# Mutating an antibody Fv against an ATP synthase delta/epsilon domain protein

The target was an ATP synthase F1 complex delta/epsilon subunit N-terminal domain-containing protein from unclassified Candidatus Saccharibacteria.

Target sequence, possibly one domain of the protein: MRPTKTIGVKIYSPSKVYFDGQALTFSAVNDTGPFDILPRHKNFMSLLRPCNIRIRKPDNLEFVLPISRGVLHVKQDKVTVFLDI

Starting Fv, with the heavy chain (HC) and light chain (LC) each numbered sequentially: VH: DVQLQESGPSLVKPSQTLSLTCSVTGDSVSIWEWSWIRKFPGNRLEYMGYVWDYDDILYNPSLKSRISITRDTSKNQYYLDLNSVTTEDTATYYCANLNKEYWGQGTLVTVSA VL: DIVLTQSPATLSVTPGNSVSLSCRASQSVSVLLHWYQQKSHESPRLLIKYADDRASGIPSRFRGRGRGTRFRLSINSVETEDFGMYFCQQSGSALRTFGGGTKLEIK

Backbone model:
């Protein structure tokens, strides 16, 4: 059985890890508006606005994390979000 | 300092529409999550829904198509409309922004003939 | 919907004793579980955010713990002012949900 393509997502602050797992999709909002990250997304760095981060997990359930701001980094099917202030 | 204040009728008849206003001072309703939450007489809390920017709007499925949450950024207000009310909609209604930890003081709405 | 089940429904305690309240989620919410206190005729008051972070101004006798589907709120040395309702609330899904509450009664 071939595994469904996924991206690794880690969302954390200096004191806490809010999410660390695999995702089918990652969605957030920056100053240009809503956007999605899927597997094989190009390298990307962005400041996030107040939004609900939405993660569709491999079991097709959704994880949602409301944030005030963060710094997003996407590289080689890994999405990292730093939440601090 | 931020203040949220609910306003509207305290008594609504069955089958009518319950309409409430939340007036916000000290922050803007054009950004963030702005929500309505109600508490029933049995101390049960129900998240009714929110409005956020970029058409990120959520309504509790238990309210089906009876609920509408809208905002007017020029007045810095947001609104709850709940259609076809019954006595089971009797509750204290709160406007809130849970992400910023803002709550209104609550307004009791009684649905009675 | 993520269902939050709180237990016990009612907890009677003599001031000075410690208690622990339970909240269980029907699916994982990671650490996105928050605790509120609500006294009669007041708006809910945030006690603990993100499982274990005390909100501003909350006494250290309130402590939260948990991750995933199992969470607890501990109140060390209960004071008479702690009487009231306690609710857990999750924000790990778009539809936020509350638990059914635990009533803390002073014995």
């Amino acid at each position: 059985m071939r595994p469904t393509k996924t991206i690794g997502v880690k969302i954390y602050s200096p004191s806490k890890v809010y999410f660390d797992g695999q995702a089918l999709t990652f969605s957030a909002v920056n100053d240009t508006g809503p956007f999605d990250i899927l597997p094989r997304h190009k390298n990307f760095m962005s400041l996030l606005r107040p939004c609900n981060i939405r993660i569709r997990k491999p079991d097709n359930l959704e994880f949602v994390l409301p944030i005030s701001r963060g710094v997003l980094h996407v590289k080689q099917d890994k999405v990292t979000v730093f939440l601090d202030i | 300092d931020v203040q949220l204040q609910e306003s509207g009728p305290s008594l609504v008849k069955p089958s009518q529409t319950l309409s409430l206003t939340c007036s916000v001072t000290g922050d803007s309703v054009s950004i963030w999550e702005w929500s309505w939450i109600r508490k029933f007489p049995g101390n049960r809390l129900e998240y009714m829904g929110y409005v956020w920017d970029y058409d990120d709007i959520l309504y509790n499925p238990s309210l089906k198509s009876r609920i509408s949450i809208t905002r007017d950024t020029s007045k810095n207000q947001y609104y709850l409309d709940l259609n076809s009310v019954t006595t089971e909609d009797t509750a204290t209604y709160y406007c809130a922004n849970l992400n910023k930890e803002y709550w209104g003081q609550g307004t009791l709405v009684t649905v009675s003939a | 919907d993520i269902v939050l089940t709180q237990s016990p429904a009612t907890l009677s305690v003599t001031p000075g004793n410690s208690v622990s309240l339970s909240c269980r989620a029907s699916q994982s919410v990671s650490v996105l579980l928050h605790w509120y206190q609500q006294k009669s005729h007041e708006s809910p008051r945030l006690l603990i955010k993100y499982a274990d972070d005390r909100a501003s101004g909350i006494p250290s006798r309130f402590r939260g713990r948990g991750r995933g589907t199992r969470f607890r709120l501990s109140i060390n040395s209960v004071e008479t002012e702690d009487f009231g309702m306690y609710f857990c609330q999750q924000s790990g899904s778009a539809l936020r949900t509350f638990g059914g509450g635990t009533k803390l009664e002073i014995k």

Every structure and every effect on binding described here was computed, and none was measured.

## LC D53H

LC Asp53, in CDR-L2, formed a salt bridge with target Lys16. With histidine in its place, predicted affinity was lower, so the starting design remained the template, the best design so far and the parent of the next mutant. The histidine found no lasting partner on the target. Being mostly neutral, it probably could not replace the carboxylate's attraction to the lysine.

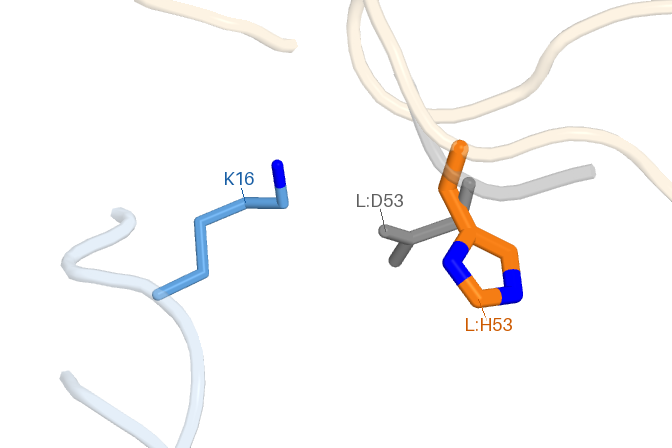
LC D53H beside target Lys16, with the old side chain in gray, the new one in orange and target residues in blue. Here and below, any dashes link polar atoms that lie close in one sampled model; the text counts only contacts that most of the models share.

## LC G92D

Aspartate replaced LC Gly92, a CDR-L3 residue whose backbone hydrogen-bonded to that of target Val64. The mutation was predicted to be severely damaging and was dropped. The mutant could not be placed reliably on the target, leaving no contacts to interpret. One possibility is that a charge was poorly suited to the hydrophobic surroundings of target Phe63 and Val64.

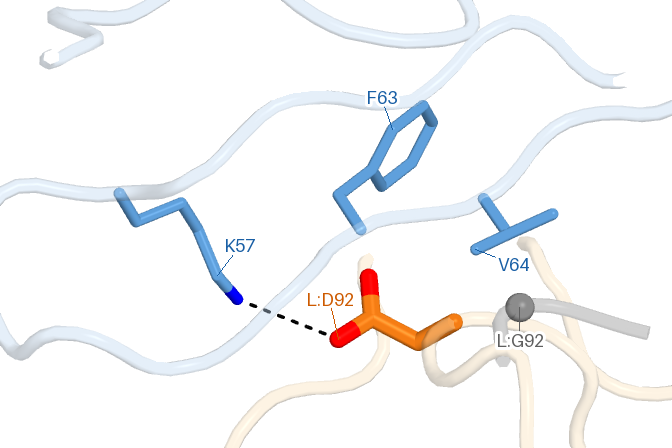
LC G92D with target Lys57, Phe63 and Val64.

## HC N99H

In CDR-H3, HC Asn99 rested against target Pro66. Changing it to histidine was predicted to boost binding, and this mutant became the template. HC His99 kept the proline contact, reached target Ile67 and hydrogen-bonded to both the backbone and side chain of target Ser68. The imidazole probably suited this stretch because it combines a flat packing surface with polar nitrogens.

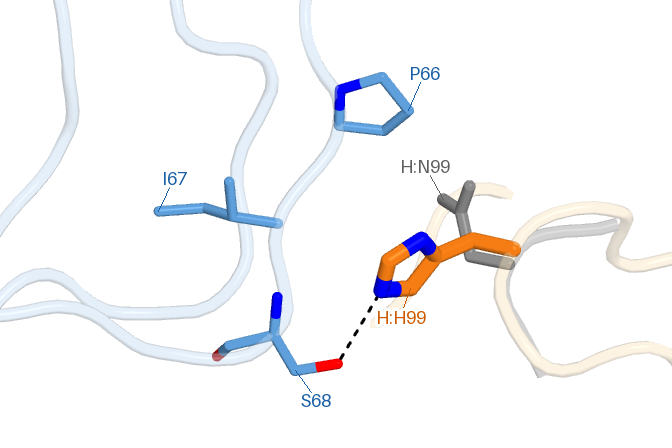
HC N99H with target Pro66, Ile67 and Ser68.

## LC S30T

LC Ser30, in CDR-L1, hydrogen-bonded to the backbone of target Tyr18 and lay against target Phe63. Threonine was predicted to be tolerated, with no clear gain, so the template kept serine. The contacts were the same, suggesting that the shared hydroxyl did the same job and the extra methyl added little.

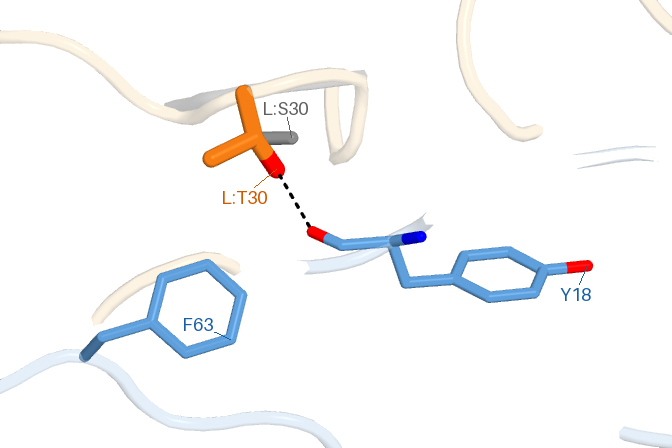
LC S30T with target Tyr18 and Phe63.

## HC W52F

HC Trp52, in CDR-H2, covered target Pro50, Cys51, Asn52 and Pro66. The phenylalanine mutant scored above the template and was carried forward. Its smaller ring gave up Pro66 but held the rest of the patch. It may have fitted more comfortably, although the contacts alone did not explain the gain.

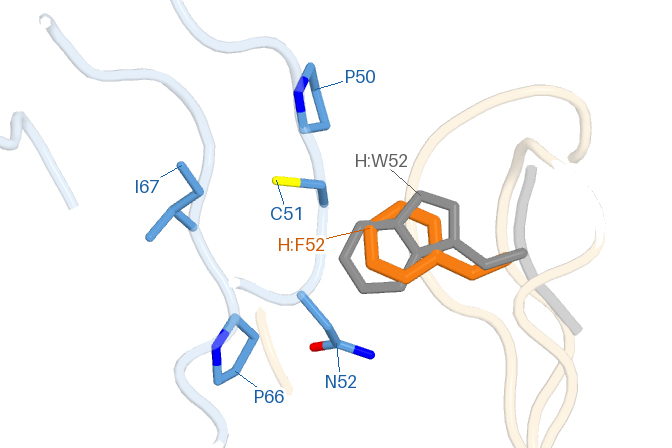
HC W52F with target Pro50, Cys51, Asn52 and Pro66.

## LC R96W

Tryptophan replaced LC Arg96, which reached from CDR-L3 to hydrogen-bond with target Asn52. The calculation strongly disfavored this mutation, and it was not kept. The indole leaned on target Pro66 and made no bond to Asn52. Elsewhere, HC His99 lost its hydrogen bond to target Ser68, and LC Ser30 left target Phe63. A rigid ring in place of a flexible hydrogen-bond donor apparently disturbed contacts on both chains.

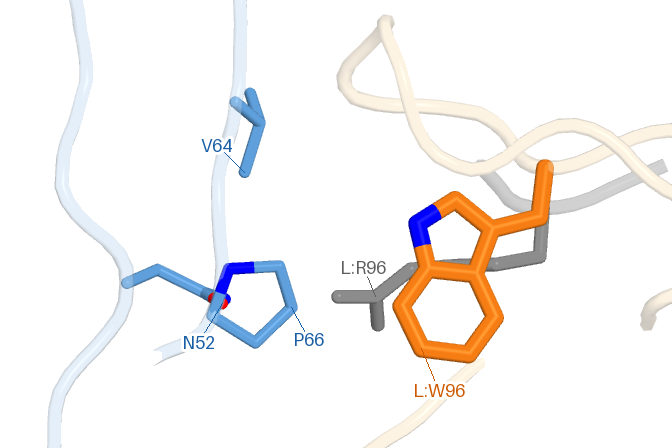
LC R96W with target Asn52, Val64 and Pro66.

## LC A94S

LC Ala94, in CDR-L3, only grazed target Arg54, Glu62 and Val64. Serine was predicted to diminish binding, and alanine stayed. The mutant nevertheless gained hydrogen bonds to target Arg54 and Glu62, so the contacts did not account for the result. A new hydrogen bond does not always repay the cost of taking polar groups out of water, which may have been the case here.

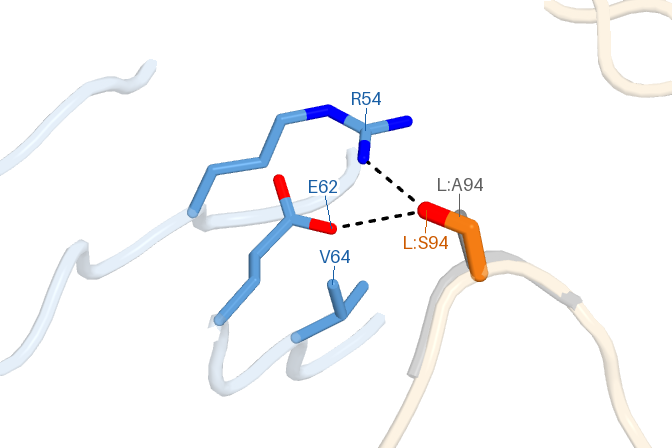
LC A94S with target Arg54, Glu62 and Val64.

## HC Y50L

HC Tyr50, in CDR-H2, hydrogen-bonded to target Asn52 and Arg54. The leucine mutant scored below the template and was set aside. Leucine made no persistent target contact, and the Fv shifted. HC Phe52 moved off target Pro50 and Cys51 and onto Val64, while HC Glu33 lost a hydrogen bond to target Asn52. New packing, of HC Trp32 against target Ile67 and HC Asp56 against target Arg54, evidently did not compensate. The tyrosine's hydroxyl had probably helped hold the Fv in register.

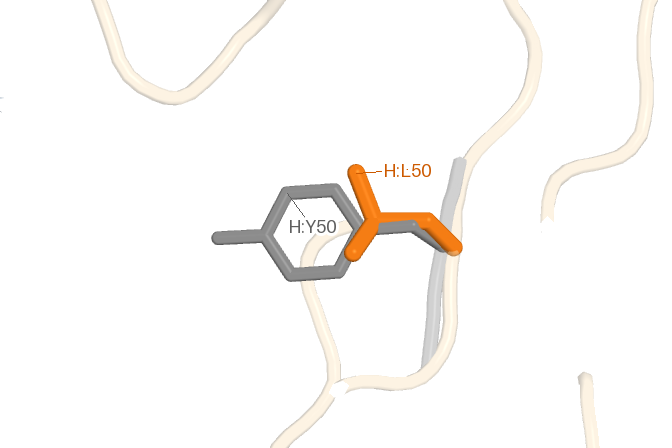
HC Y50L, with the old binder superimposed on the new pose and no target residue near enough to draw.

## HC Y50H

The same tyrosine, partner of target Asn52 and Arg54, was next changed to histidine. Predicted affinity was much lower, and the template stood. Histidine only brushed Asn52, and HC Asp56 lost its hydrogen bond to that target residue. Together with the leucine mutant, this suggested that the position needed a polar group held at tyrosine's full reach.

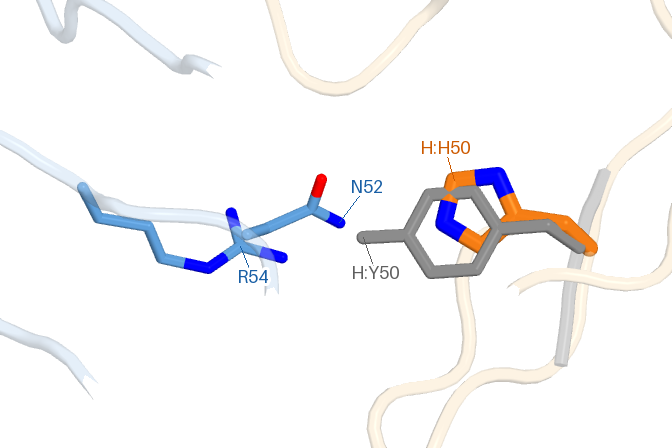
HC Y50H with target Asn52 and Arg54.

## HC H99Q

In the current template, HC His99 lay against target Ile67 and hydrogen-bonded to target Ser68. Glutamine left predicted affinity essentially unchanged, and histidine was retained. The new side chain touched target Pro66 and Ile67, with hydrogen bonds to Ser68 and the backbone of Ile67. Glutamine and histidine both extend farther than the original asparagine, which may explain why either could engage the serine.

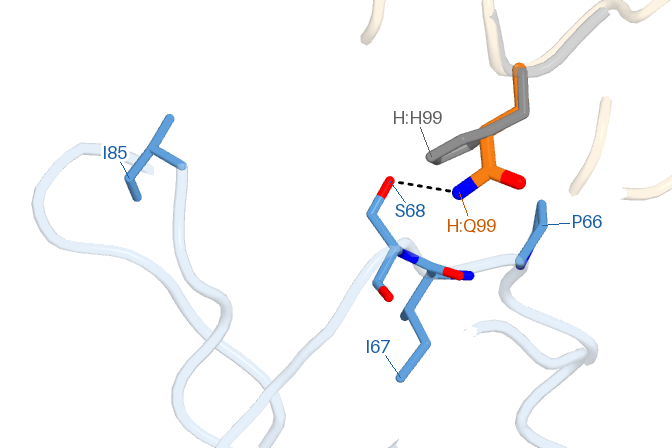
HC H99Q with target Pro66, Ile67, Ser68 and Ile85.

## LC A94G

This mutation removed the methyl group of LC Ala94, a residue in light contact with target Arg54, Glu62 and Val64. It was predicted to be damaging and was discarded. Glycine skimmed only Val64. Farther away, HC Glu33 and HC His99 lost hydrogen bonds to target Asn52 and Ser68, respectively, and LC Ser30 parted from target Phe63. Alanine may have offered a useful compromise, less flexible than glycine and less polar than serine.

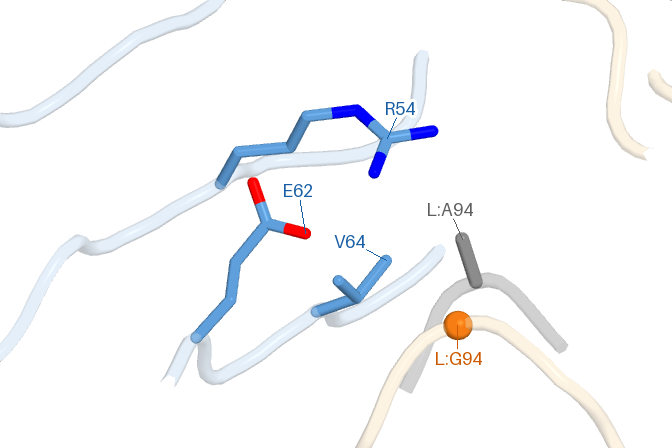
LC A94G with target Arg54, Glu62 and Val64.

## LC R96Y

LC Arg96, hydrogen-bonded to target Asn52, was this time exchanged for tyrosine. The mutant scored far below the template, so arginine remained. Tyrosine made only glancing contact with target Asn52 and Pro66. As with tryptophan, HC His99 lost its bond to target Ser68 and LC Ser30 its contact with target Phe63. Neither ring seemed able to stand in for a long, flexible, positively charged donor.

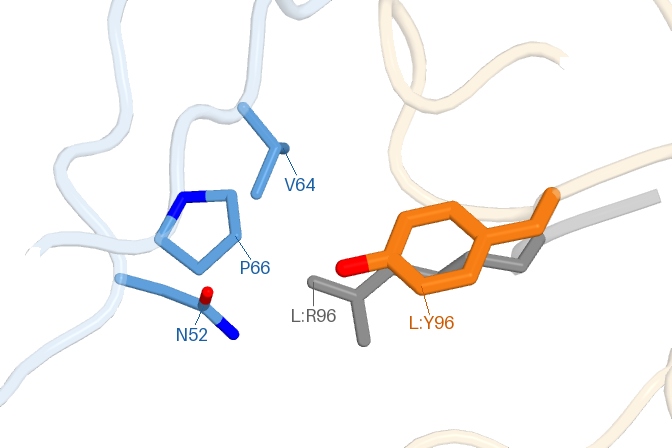
LC R96Y with target Asn52, Val64 and Pro66.

## HC E33T

HC Glu33, in CDR-H1, was another hydrogen-bond partner of target Asn52. Threonine was disfavored by the calculation and was not adopted. It still bonded to Asn52, and LC Ala94 settled against target Val64. However, HC Phe52 lost its packing with target Pro50 and Asn52, and the salt bridge from HC Asp53 to target Arg49 broke. Keeping the hydrogen bond with a shorter side chain may have pulled CDR-H2 out of position.

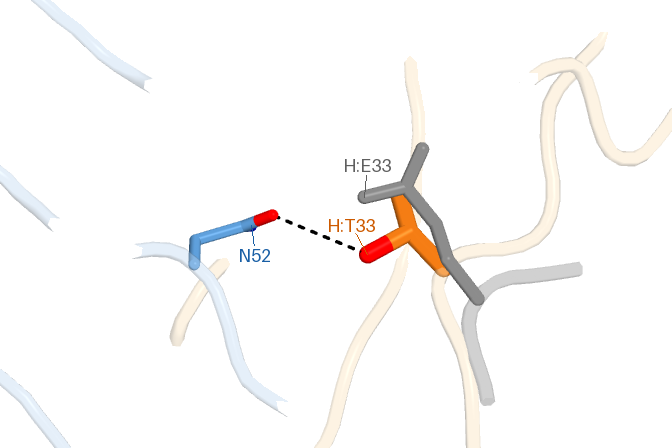
HC E33T with target Asn52.

## LC Y50I

LC Tyr50, in CDR-L2, lay against target Lys16, Tyr18 and Ile85, and its backbone hydrogen-bonded to that lysine. Isoleucine was predicted to diminish binding, leaving the template unchanged. It still touched Lys16 and Tyr18 but lacked the backbone bond and the Ile85 contact, and HC Asp53 lost its salt bridge to target Arg49. A branched aliphatic group was probably a poorer match for this surface than a flat ring.

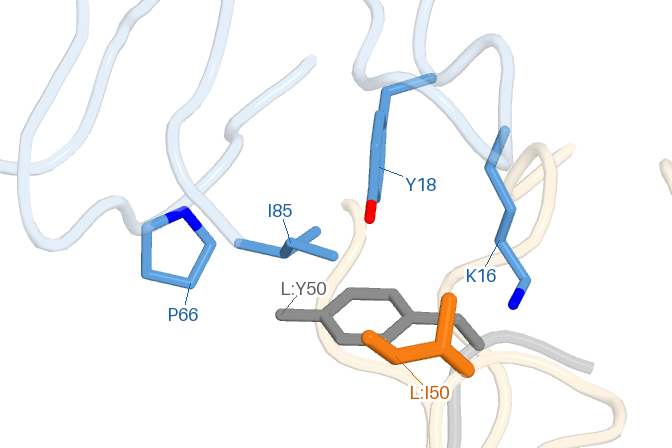
LC Y50I with target Lys16, Tyr18, Pro66 and Ile85.

## HC Y54V

The ring of HC Tyr54, in CDR-H2, lay across target Val29, Gly33 and Pro34. With valine, predicted affinity was far lower, and the mutation was dropped. Valine had no sustained contact with the target. The links from HC Asp53 to target Arg49 and from LC Arg96 to target Asn52 also disappeared. Although hydrophobic, valine was probably too short to reach this nonpolar patch.

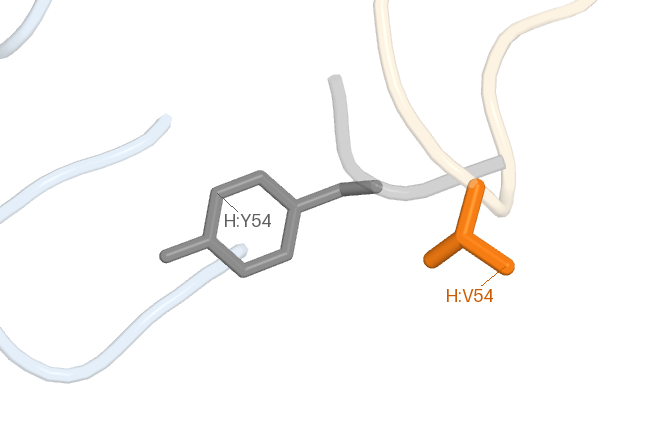
HC Y54V, with the old binder overlaid on the new pose and no target residue close enough to show.

## HC Y54D

Aspartate was then placed at HC Tyr54, which had covered target Val29, Gly33 and Pro34. The calculation strongly disfavored it, and tyrosine stayed. Aspartate failed to engage the target, the same links broke as with valine, and HC Asp56 also lost its bond to target Asn52. That a nonpolar and a charged replacement both fared so badly pointed to the missing ring as the likely cause.

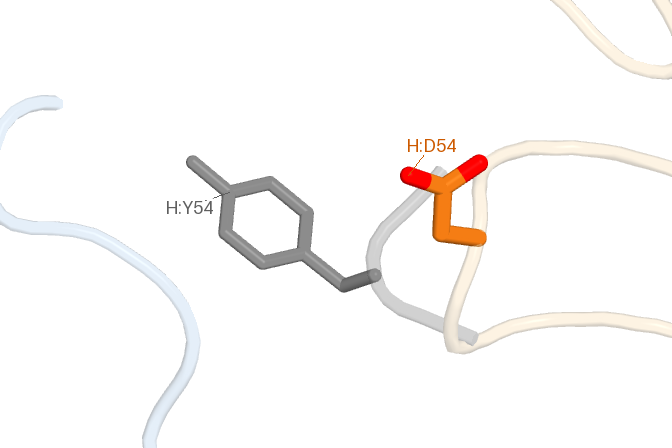
HC Y54D, with the old binder aligned to the new pose and no target residue within drawing distance.

## LC G92I

Isoleucine replaced LC Gly92, which met the target through a backbone-to-backbone hydrogen bond with Val64. The mutation was predicted to be advantageous and entered the template. LC Ile92 preserved that bond and packed against target Phe63. LC Ser93 and the backbone of LC Ala94 gained hydrogen bonds to target Glu62, and LC Tyr50 reached target Leu65. In exchange, LC Ser30 released target Tyr18 and Phe63, and LC Val31 left target Lys16. There was evidently room for a side chain, so the earlier aspartate had probably suffered from its charge more than its size.

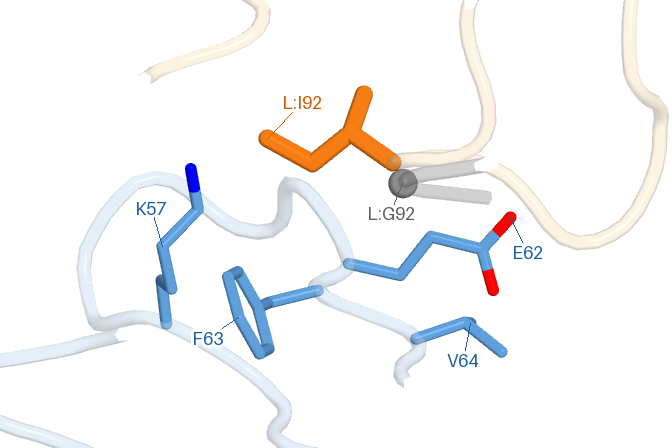
LC G92I with target Lys57, Glu62, Phe63 and Val64.

## LC Y50D

In the new template, LC Tyr50 touched target Lys16, Tyr18 and Leu65 and kept its backbone bond to the lysine. Aspartate was predicted to diminish binding sharply and was rejected. It retained the Lys16 and Tyr18 contacts and added a hydrogen bond to target Tyr18, which LC Leu32 now touched as well. However, the Leu65 contact vanished, as did the bond from HC His99 to the backbone of target Ser68. As with isoleucine, losing the ring probably mattered, and another negative charge near LC Asp52 and Asp53 may have added to the cost.

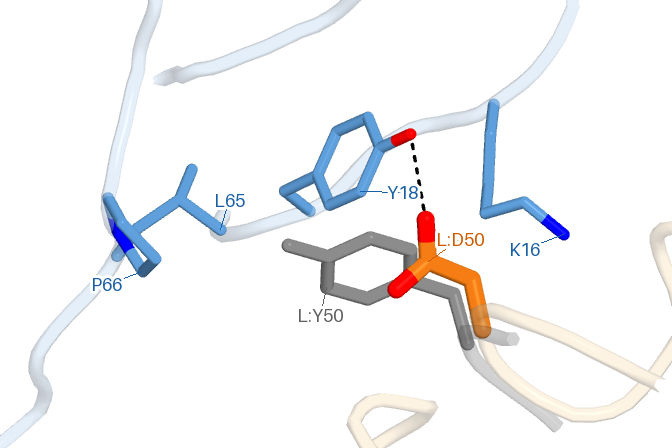
LC Y50D with target Lys16, Tyr18, Leu65 and Pro66.

## HC N99H, HC W52F and LC G92I together

The best design carried these three mutations, and its predicted affinity was far higher than that of the starting Fv.

Final sequence: VH: DVQLQESGPSLVKPSQTLSLTCSVTGDSVSIWEWSWIRKFPGNRLEYMGYVFDYDDILYNPSLKSRISITRDTSKNQYYLDLNSVTTEDTATYYCANLHKEYWGQGTLVTVSA VL: DIVLTQSPATLSVTPGNSVSLSCRASQSVSVLLHWYQQKSHESPRLLIKYADDRASGIPSRFRGRGRGTRFRLSINSVETEDFGMYFCQQSISALRTFGGGTKLEIK

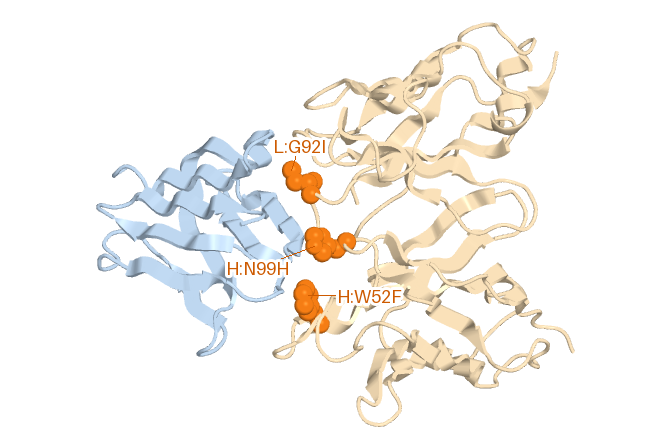
The whole final complex, with the target in pale blue, the binder in pale orange and the side chains that differ from the start as orange spheres.

## What the predictions favored for this target

Around target Asn52 and Arg54, the predictions favored a polar network made by HC Glu33, HC Tyr50 and HC Asp56. Shorter side chains at HC 33 or HC 50 were disfavored. So were aromatic replacements for LC Arg96, although its bond to Asn52 was not among the final design's contacts.

Aromatic rings were preferred at HC 54, over target Val29, Gly33 and Pro34, and at LC 50, against target Lys16 and Tyr18. At HC 52, beside target Pro50, phenylalanine scored above tryptophan. Target Pro66 to Ser68 suited histidine or glutamine at HC 99, both able to pack and hydrogen-bond. Along target Glu62 to Val64, the calculation favored backbone pairing with a hydrophobic isoleucine at LC 92 and alanine at LC 94. Acidic residues met the target's positive charges, LC Asp52 and Asp53 at Lys16 and HC Asp53 at Arg49, though of these only LC Asp53 was tested.

The predictions argued against removing that charge, trading interface tyrosines for smaller residues, and placing aspartate against nonpolar patches. An added hydrogen bond was not enough by itself to raise predicted affinity.